Editing an antibody against a Halobacillus helix-turn-helix protein

The target is a helix-turn-helix domain-containing protein from Halobacillus, possibly just one domain of it.

Target sequence: MEKDYDVKVRKAVGRKIKQLREEKGISQEEFAYLVGIDRTYISFIERGRRAPRLPMLYRIANVLEVPASSLVVEVKETPDNNR

Starting antibody Fv, heavy and light chains: VH: DVQLQESGPSLVKPSQTLSLTCSVTGDFDEGNRWSWIRKFPGNRLEYMGYVFRDGIPFYNPSLKSRISITRDTSKNQYYLDLNSVTTEDTATYYCANNDGQYWGQGTLVTVSA VL: DIVLTQSPATLSVTPGNSVSLSCRASQSIKKSLHWYQQKSHESPRLLIKYASTLESGIPSRFSGSGSGTDFTLSINSVETEDFGMYFCQQAYSDPYTFGGGTKLEIK

Computed backbone of the complex, before any changes:
Amino acid sequence: MEKDYDVKVRKAVGRKIKQLREEKGISQEEFAYLVGIDRTYISFIERGRRAPRLPMLYRIANVLEVPASSLVVEVKETPDNNR
Amino acid sequence: DVQLQESGPSLVKPSQTLSLTCSVTGDFDEGNRWSWIRKFPGNRLEYMGYVFRDGIPFYNPSLKSRISITRDTSKNQYYLDLNSVTTEDTATYYCANNDGQYWGQGTLVTVSA
Amino acid sequence: DIVLTQSPATLSVTPGNSVSLSCRASQSIKKSLHWYQQKSHESPRLLIKYASTLESGIPSRFSGSGSGTDFTLSINSVETEDFGMYFCQQAYSDPYTFGGGTKLEIK
């Protein structure tokens, strides 16, 4: 059974990757070409349907010209009102 | 320089399961899409489905409940199982990567009693 | 499913002349269209990806254009090796689909 936390992580990372790609003004097709992978896989990553493995995350970060650490975004386990 | 090669039976009886293997030499890495495509008599092509290295597939809805696409990352192989075949499943079956940069040579599978 | 309609079904041409092959999508697929060539007893060969990007190793006499619903494959100065079937394929929405093909034959 997939954990709710895992879904939150994938979606958070995917949204960050999508945001940075769009800020660079490049399409998913161009981005896939630059990373060297299939555009369908990029789409799944950005939508949080698939999680890139660490080496892939580094490749993505290189193309986006950001530190790989910037793609490891904060994700909370519980609602903010439950501090 | 990826190479793909289909293997499996060339003749299958109706109601049986058609099982094919695609052997991949070269890069069977994350981010690659591994597809099965078939060509019917009369030059009609059908995109049957695909799988990624993580094992999660996509199936053409026209084939759902009959199709299974799996992979074995230790053997650099991925597989097609098509259940309950009829003569209408007679086709040349291809494996292909990504946008079809590389294709197998194709294997003709005839479904006949 | 997105339907791709290729026209004409058959195109007869004398080598040295130029031709254009049409592929029309039933809805916008932006630039997510690929072109393949398939000769008798061979596997399909990728020519053009994403409407206009020439695949490595494909002669420059091949070019693609279009966006949205209307796409064209152009072959400048057709050579005898170019005769065969041509298919378009959309990669915009699952399930991916192919056109019915255009047969390019010698006049």
């Amino acid at each position: 059974m997939e954990k709710d936390y895992d879904v939150k992580v994938r979606k958070a990372v995917g949204r960050k990757i999508k945001q940075l790609r769009e800020e660079k003004g490049i399409s998913q097709e161009e981005f896939a070409y630059l990373v060297g992978i299939d555009r369908t896989y990029i789409s799944f990553i950005e939508r949080g349907r698939r999680a890139p493995r660490l080496p892939m995350l580094y490749r993505i970060a290189n193309v986006l010209e950001v530190p790989a650490s910037s793609l490891v975004v904060e994700v909370k386990e519980t609602p903010d009102n439950n501090r | 320089d990826v190479q793909l090669q289909e293997s499996g039976p060339s003749l299958v009886k109706p109601s049986q399961t058609l099982s094919l293997t695609c052997s991949v030499t070269g890069d069977f890495d994350e981010g690659n899409r591994w597809s099965w495509i078939r060509k019917f008599p009369g030059n009609r092509l059908e995109y049957m489905g695909y799988v990624f290295r993580d094992g999660i597939p996509f199936y053409n809805p026209s084939l759902k409940s009959r199709i299974s696409i799996t992979r074995d990352t230790s053997k650099n192989q991925y597989y097609l199982d098509l259940n309950s075949v009829t003569t209408e499943d007679t086709a040349t079956y291809y494996c292909a990567n990504n946008d079809g940069q590389y294709w197998g040579q194709g294997t003709l599978v005839t479904v006949s009693a | 499913d997105i339907v791709l309609t290729q026209s004409p079904a058959t195109l007869s041409v004398t080598p040295g002349n130029s031709v254009s092959l049409s592929c029309r999508a039933s809805q916008s697929i932006k630039k997510s269209l690929h072109w393949y060539q398939q000769k008798s007893h061979e596997s399909p060969r990728l020519l053009i990806k994403y409407a206009s990007t020439l695949e490595s190793g494909i002669p420059s006499r091949f070019s693609g254009s279009g966006s949205g619903t209307d796409f064209t494959l152009s072959i400048n100065s057709v050579e005898t090796e170019d005769f065969g079937m041509y298919f378009c394929q959309q990669a915009y929405s699952d399930p991916y689909t192919f056109g019915g093909g255009t047969k390019l034959e010698i006049k």

The site spans helix residues, including target E29, R39, T40, Y41, F44, M56 and R59, and loop residues, including target I37, D38, R50 and R53. Numbering runs sequentially along each chain. All structures and binding outcomes here are computed estimates, and none has been measured. Each step edits the parent sequence, the best design so far, and is compared with it.

Step 1. What do heavy R53Y and light S32Y do together? Result: The pair is predicted to bind better and is carried forward. Heavy R53, in CDR-H2, sat near another positive charge, target R53, and the tyrosine rests against that arginine instead. In CDR-L1, light S32 only grazed target E29, whereas light Y32 lies against target R39. Relieved repulsion and added packing may both contribute.

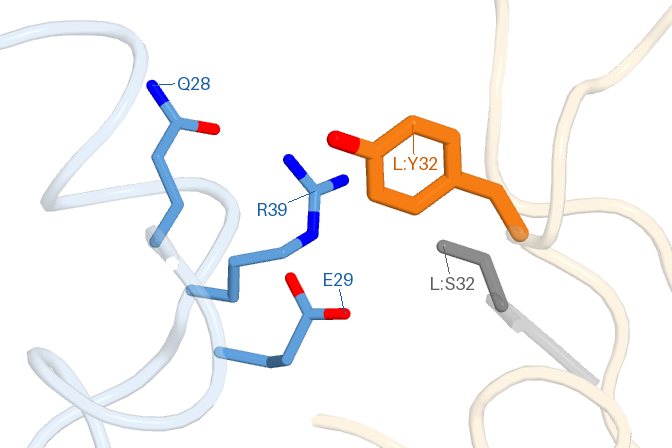
Light S32Y near target Q28, E29 and R39, with the old side chain gray, the new one orange and target residues blue. Here and below, any dashes link polar atoms that lie close in one sampled model; the text counts only contacts that most of the models share.

Step 2. How do heavy F52V and Y53W fare? Result: Computed binding goes down sharply, and the complex cannot be modelled reliably. Heavy F52 covered target T40, Y41, F44 and R50. Valine is probably too small to do so, though the bulkier tryptophan next door may also interfere.

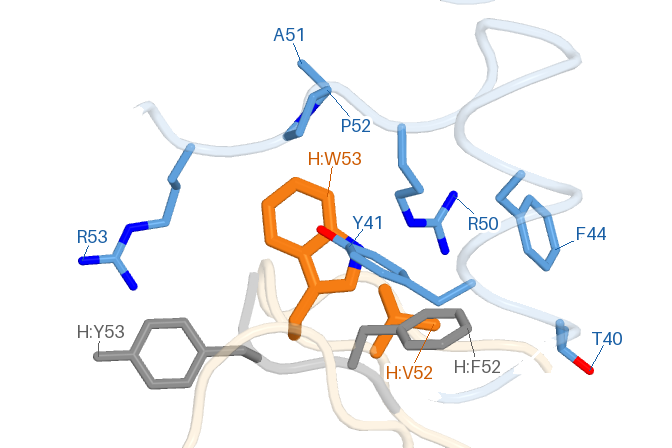
Heavy F52V and Y53W, overlaid on the parent's pose, near target Y41, F44 and R53.

Step 3. What about heavy E30D, R33A and Y53P with light Y96S? Result: They are expected to hurt greatly, and no dependable pose emerges. In the parent, heavy E30 hydrogen-bonds to target Y41, heavy R33 pairs with target D38, heavy Y53 touches target R53, and light Y96 hydrogen-bonds to target T40. Every replacement is shorter, so several contacts are at risk at once.

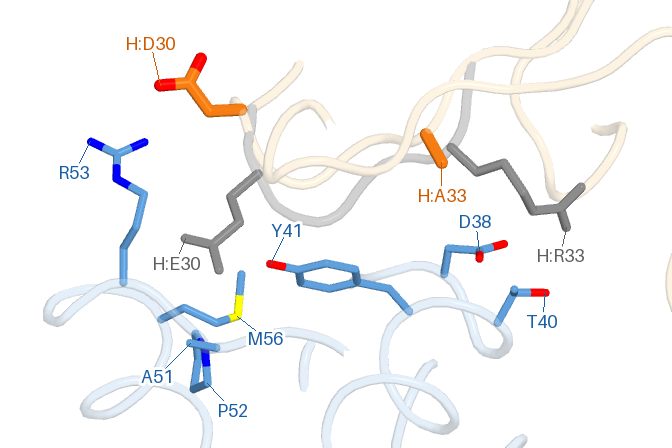
Heavy E30D and R33A, overlaid on the parent's pose, near target D38, Y41 and R53.

Step 4. What follows from light Y50S, A91D and D94E? Result: Computed binding goes up, and this becomes the parent sequence. In CDR-L3, light D91 keeps alanine's backbone hydrogen bond to target R39, adds a salt bridge to it and touches target T40. In CDR-L2, light S50 gives up tyrosine's contact with target R39 but hydrogen-bonds to target E29. Light 94 still only brushes target F44. The new polar pairings plausibly explain the gain.

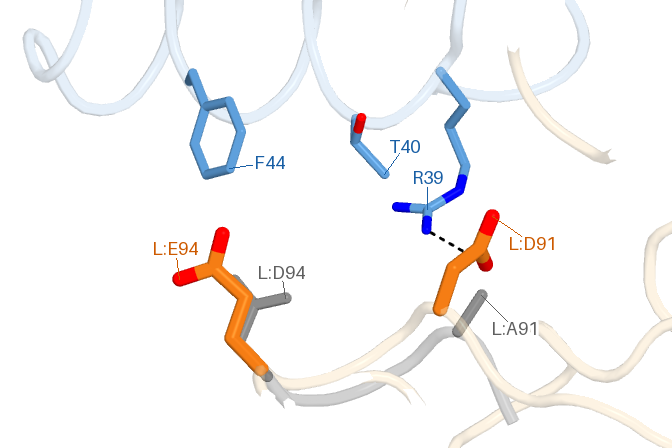
Light A91D and D94E near target R39, T40 and F44.

Step 5. How do heavy I56W and light E94Y compare with the parent? Result: They score far below it, with no trustworthy pose. Heavy I56 lay against target R50 and hydrogen-bonded to it through the backbone, while light E94 made little contact. Either large ring might crowd the interface.

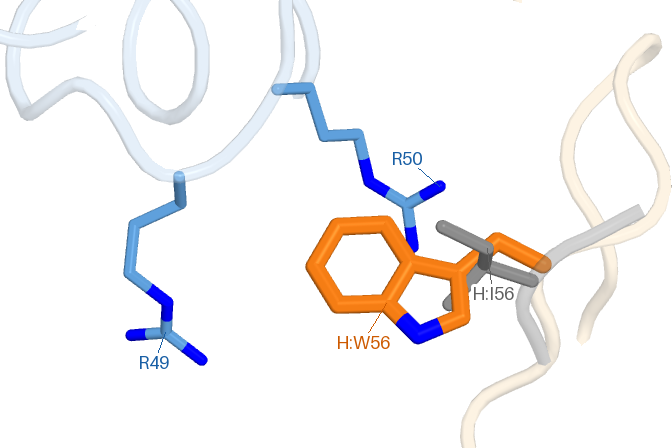
Heavy I56W, overlaid on the parent's pose, near target R49 and R50.

Step 6. What does heavy R33K do alone? Result: It is predicted to bind much worse. The lysine, in CDR-H1, keeps the salt bridge to target D38 and even adds a hydrogen bond to target T40. However, heavy D99 now sits close to target D38, acid beside acid. That repulsion may contribute, but the contacts do not fully explain so large a drop.

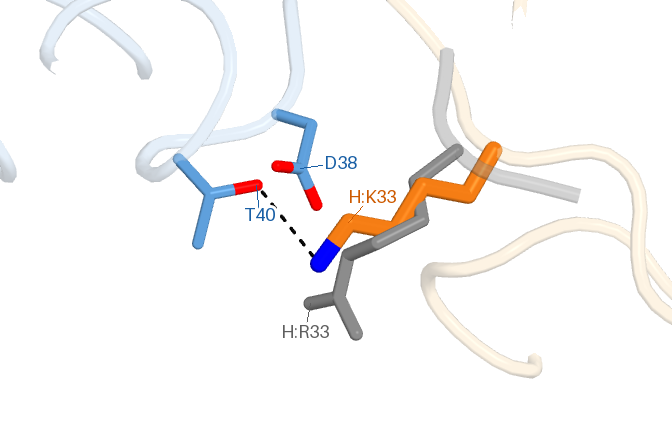
Heavy R33K beside target D38 and T40.

Step 7. What happens with heavy D99K and light E94I? Result: Computed binding falls steeply, and the antibody's placement becomes uncertain. Heavy D99, in CDR-H3, only skimmed target D38, as light E94 did target F44. Lysine near an acid and isoleucine near a ring look reasonable, so the contacts leave this unexplained.

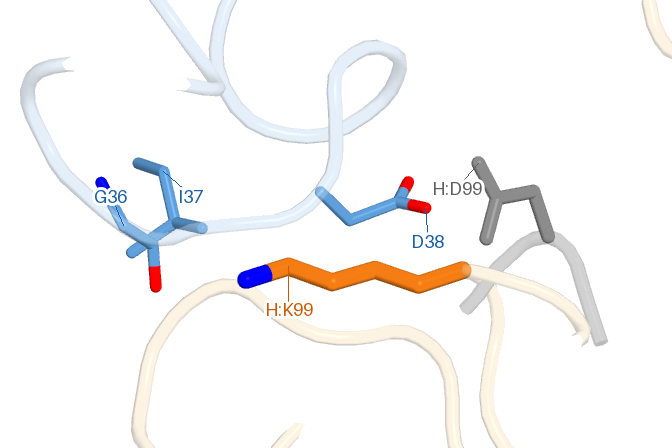
Heavy D99K, overlaid on the parent's pose, near target G36, I37 and D38.

Step 8. How do heavy G31F and N98Y fare with light S50R? Result: The trio scores far below the parent and yields no reliable complex. Heavy G31 shared a backbone hydrogen bond with target D38, heavy N98 touched the same residue, and light S50 hydrogen-bonded to target E29. Added bulk at any of these close contacts could be responsible.

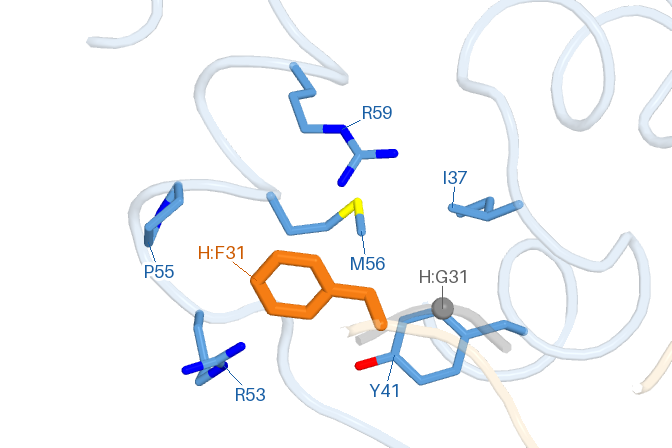
Heavy G31F, overlaid on the parent's pose, near target I37, M56 and R59.

Step 9. And heavy G31F by itself? Result: It is expected to hurt badly, again without a credible pose. Glycine allows backbone shapes that phenylalanine disfavors, so the edit may disturb the CDR-H1 bond to target D38. In this parent, it is enough to cause a large loss alone.

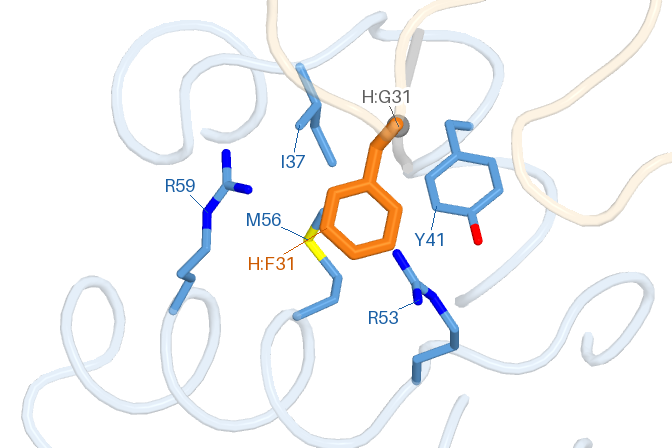
Heavy G31F, overlaid on the parent's pose, near target I37, Y41 and M56.

Step 10. What do heavy Y53R and light S50Y, D91A and E94D do? Result: Computed binding goes far down, and the pose is uncertain. These reversions leave only light Y32 of the accepted edits. They remove the side chains that paired with target R39 and E29 and return a positive charge to the position facing target R53. Light Y32 apparently cannot make up for that.

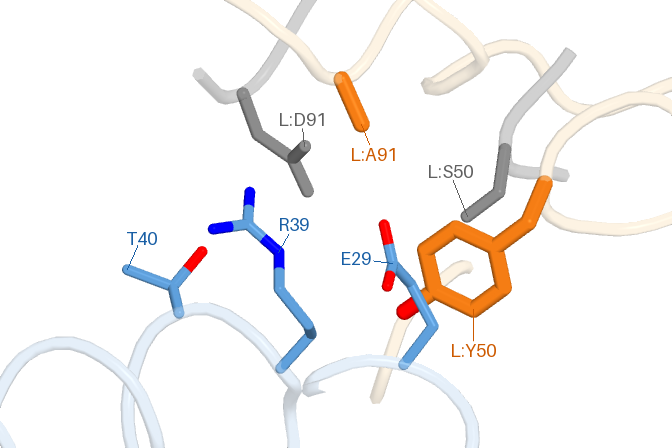
Light D91A and S50Y near target E29, R39 and T40.

Step 11. What about heavy D29W, R33Y and F52L? Result: This variant is predicted to bind far worse and cannot be placed with confidence. It removes the charges that bridged heavy D29 to target R59 and heavy R33 to target D38. It also loses the ring that met target Y41, F44 and R50. Their separate costs are unknown.

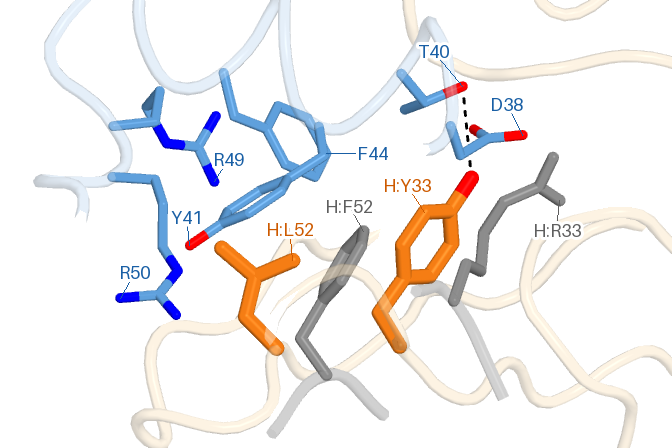
Heavy F52L and R33Y near target D38, Y41 and F44.

Step 12. How do heavy D54N and light K49R fare? Result: They score well below the parent, with no dependable pose. Asparagine matches aspartate in size but cannot form the salt bridge from heavy 54 to target R50. That is the likelier cause, since light K49, a framework residue, hardly reached target E29.

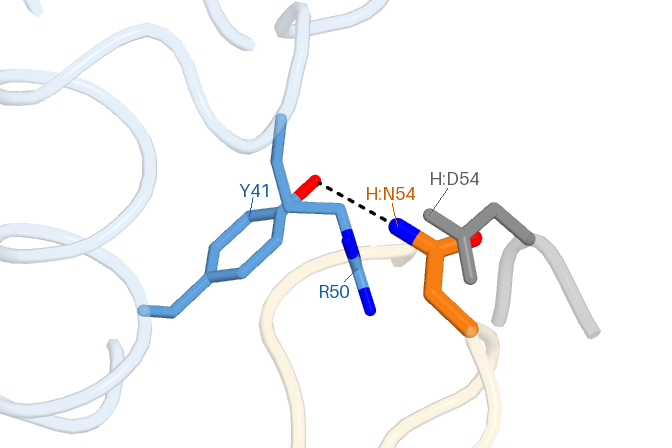
Heavy D54N near target Y41 and R50.

Step 13. What is the effect of heavy I56G? Result: Computed binding drops a long way. Isoleucine's packing and backbone hydrogen bond with target R50 shrink to a glancing touch. Heavy F52 also leaves target R50, heavy Y50 leaves target F44, and heavy E30 loses a salt bridge to target R53. The isoleucine seems to support its neighbors in this parent.

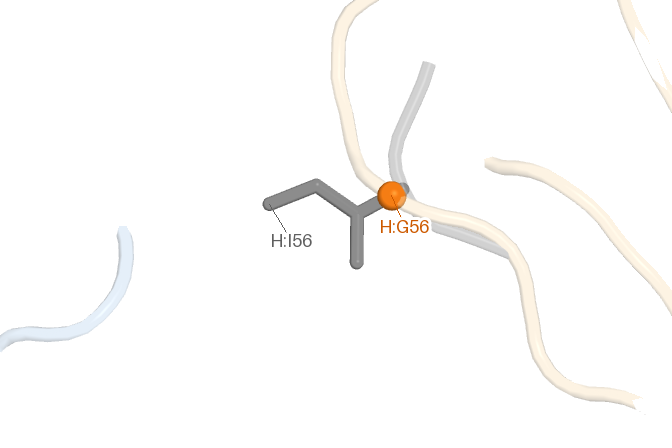
Heavy I56G, with the old binder overlaid on the new pose and no target residue close enough to draw.

Step 14. What does heavy Y50F change? Result: It is expected to help and is carried forward. Either ring at this CDR-H2 position lies against target F44. With the hydroxyl gone, light E94 gains contact with target F44 and a salt bridge to target R47, and light Y96 settles against target T40. Removing a polar group may allow a closer fit.

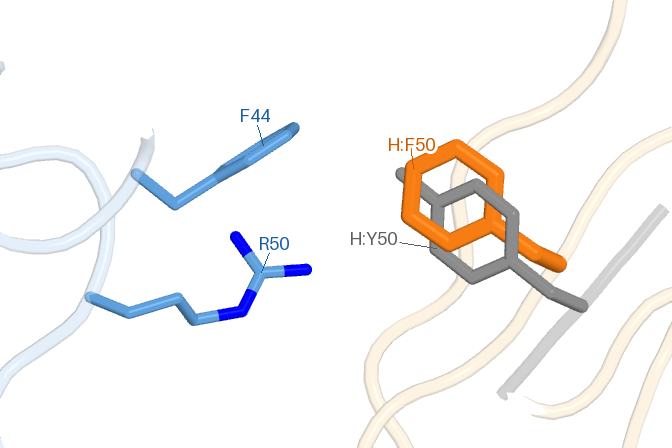
Heavy Y50F near target F44 and R50.

Step 15. How does heavy G31F fare in this parent? Result: It is predicted to bind much worse. The ring lies against target I37, M56 and R59, and heavy D54 gains a hydrogen bond to target Y41. But the backbone bond to target D38 goes, heavy D29 loses target R59, and heavy E30 loses target Y41. The new contacts apparently do not repay those losses.

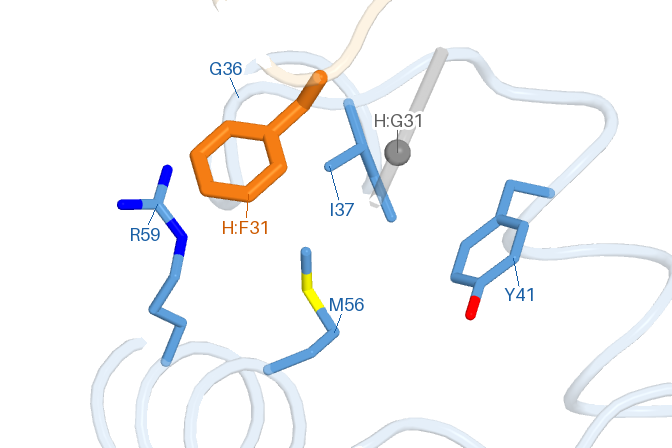
Heavy G31F among target I37, Y41, M56 and R59.

Step 16. What if heavy G31F comes with light Y92D? Result: The pair scores below the parent, though less severely than heavy G31F alone. The ring makes much the same trade as before. Light 92 only grazes target R39 as either residue, so the contacts do not explain the softer drop, although distant charge attraction is possible.

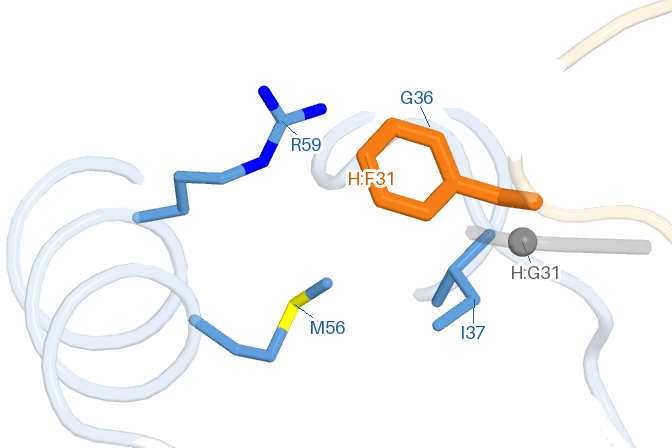
Heavy G31F, with the old binder overlaid on the new pose, near target I37, M56 and R59.

Step 17. What about heavy G31F, I56G and D99Q with light S50N? Result: Computed binding goes up, and all four are kept. Heavy F31 again meets target I37, M56 and R59 at the expense of the old CDR-H1 bonds, and heavy Y53 joins it against target I37 and M56. Heavy G56 largely releases target R50. Heavy Q99 hydrogen-bonds to target D38, which aspartate scarcely reached, and light N50 keeps serine's bond to target E29. Heavy G31F and I56G each scored far lower alone, so their effect seems to depend on the accompanying edits.

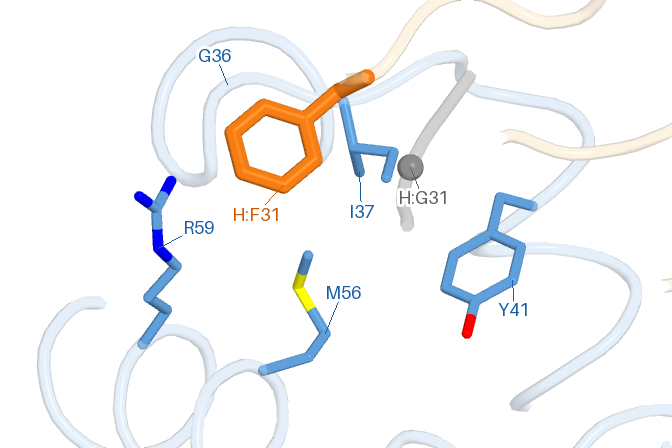
Heavy G31F beside target G36, I37, Y41, M56 and R59.

The design from step 17 is the best overall. It has a confidently modelled interface and is predicted to bind far better than the start.

Final sequence: VH: DVQLQESGPSLVKPSQTLSLTCSVTGDFDEFNRWSWIRKFPGNRLEYMGFVFYDGGPFYNPSLKSRISITRDTSKNQYYLDLNSVTTEDTATYYCANNQGQYWGQGTLVTVSA VL: DIVLTQSPATLSVTPGNSVSLSCRASQSIKKYLHWYQQKSHESPRLLIKNASTLESGIPSRFSGSGSGTDFTLSINSVETEDFGMYFCQQDYSEPYTFGGGTKLEIK

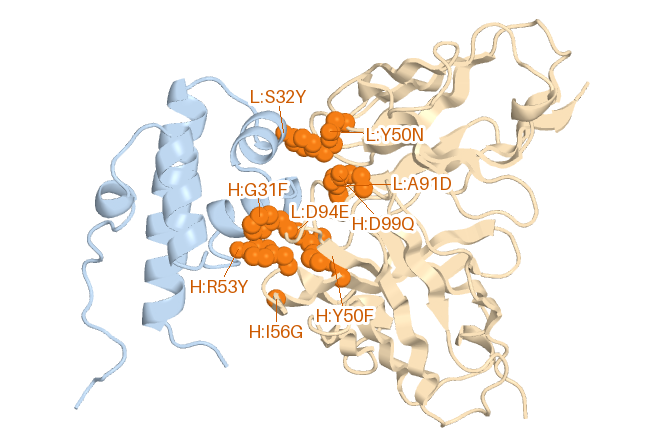
The whole final complex, with the target pale blue, the binder pale orange and side chains that differ from the start as orange spheres.

What does this target want from a binder? The predictions favor aromatic rings over its hydrophobic surface: heavy F50, F52 and F58 at target F44, and heavy Y53 at target I37, Y41 and M56. Around them they favor complementary charges, with heavy R33 facing target D38, heavy D54 facing target R50, light D91 facing target R39, and light E94 facing target R47 and R49. Light Y32 also covers target R39, while neutral polar side chains at heavy 99 and light 50 hydrogen-bond to target D38 and E29.

The predictions argue against lysine at heavy 33 and, less directly, against shrinking heavy F52, neutralizing heavy D54 or placing arginine at heavy 53. They favor heavy F31 and G56 only as part of the combination with heavy Q99 and light N50.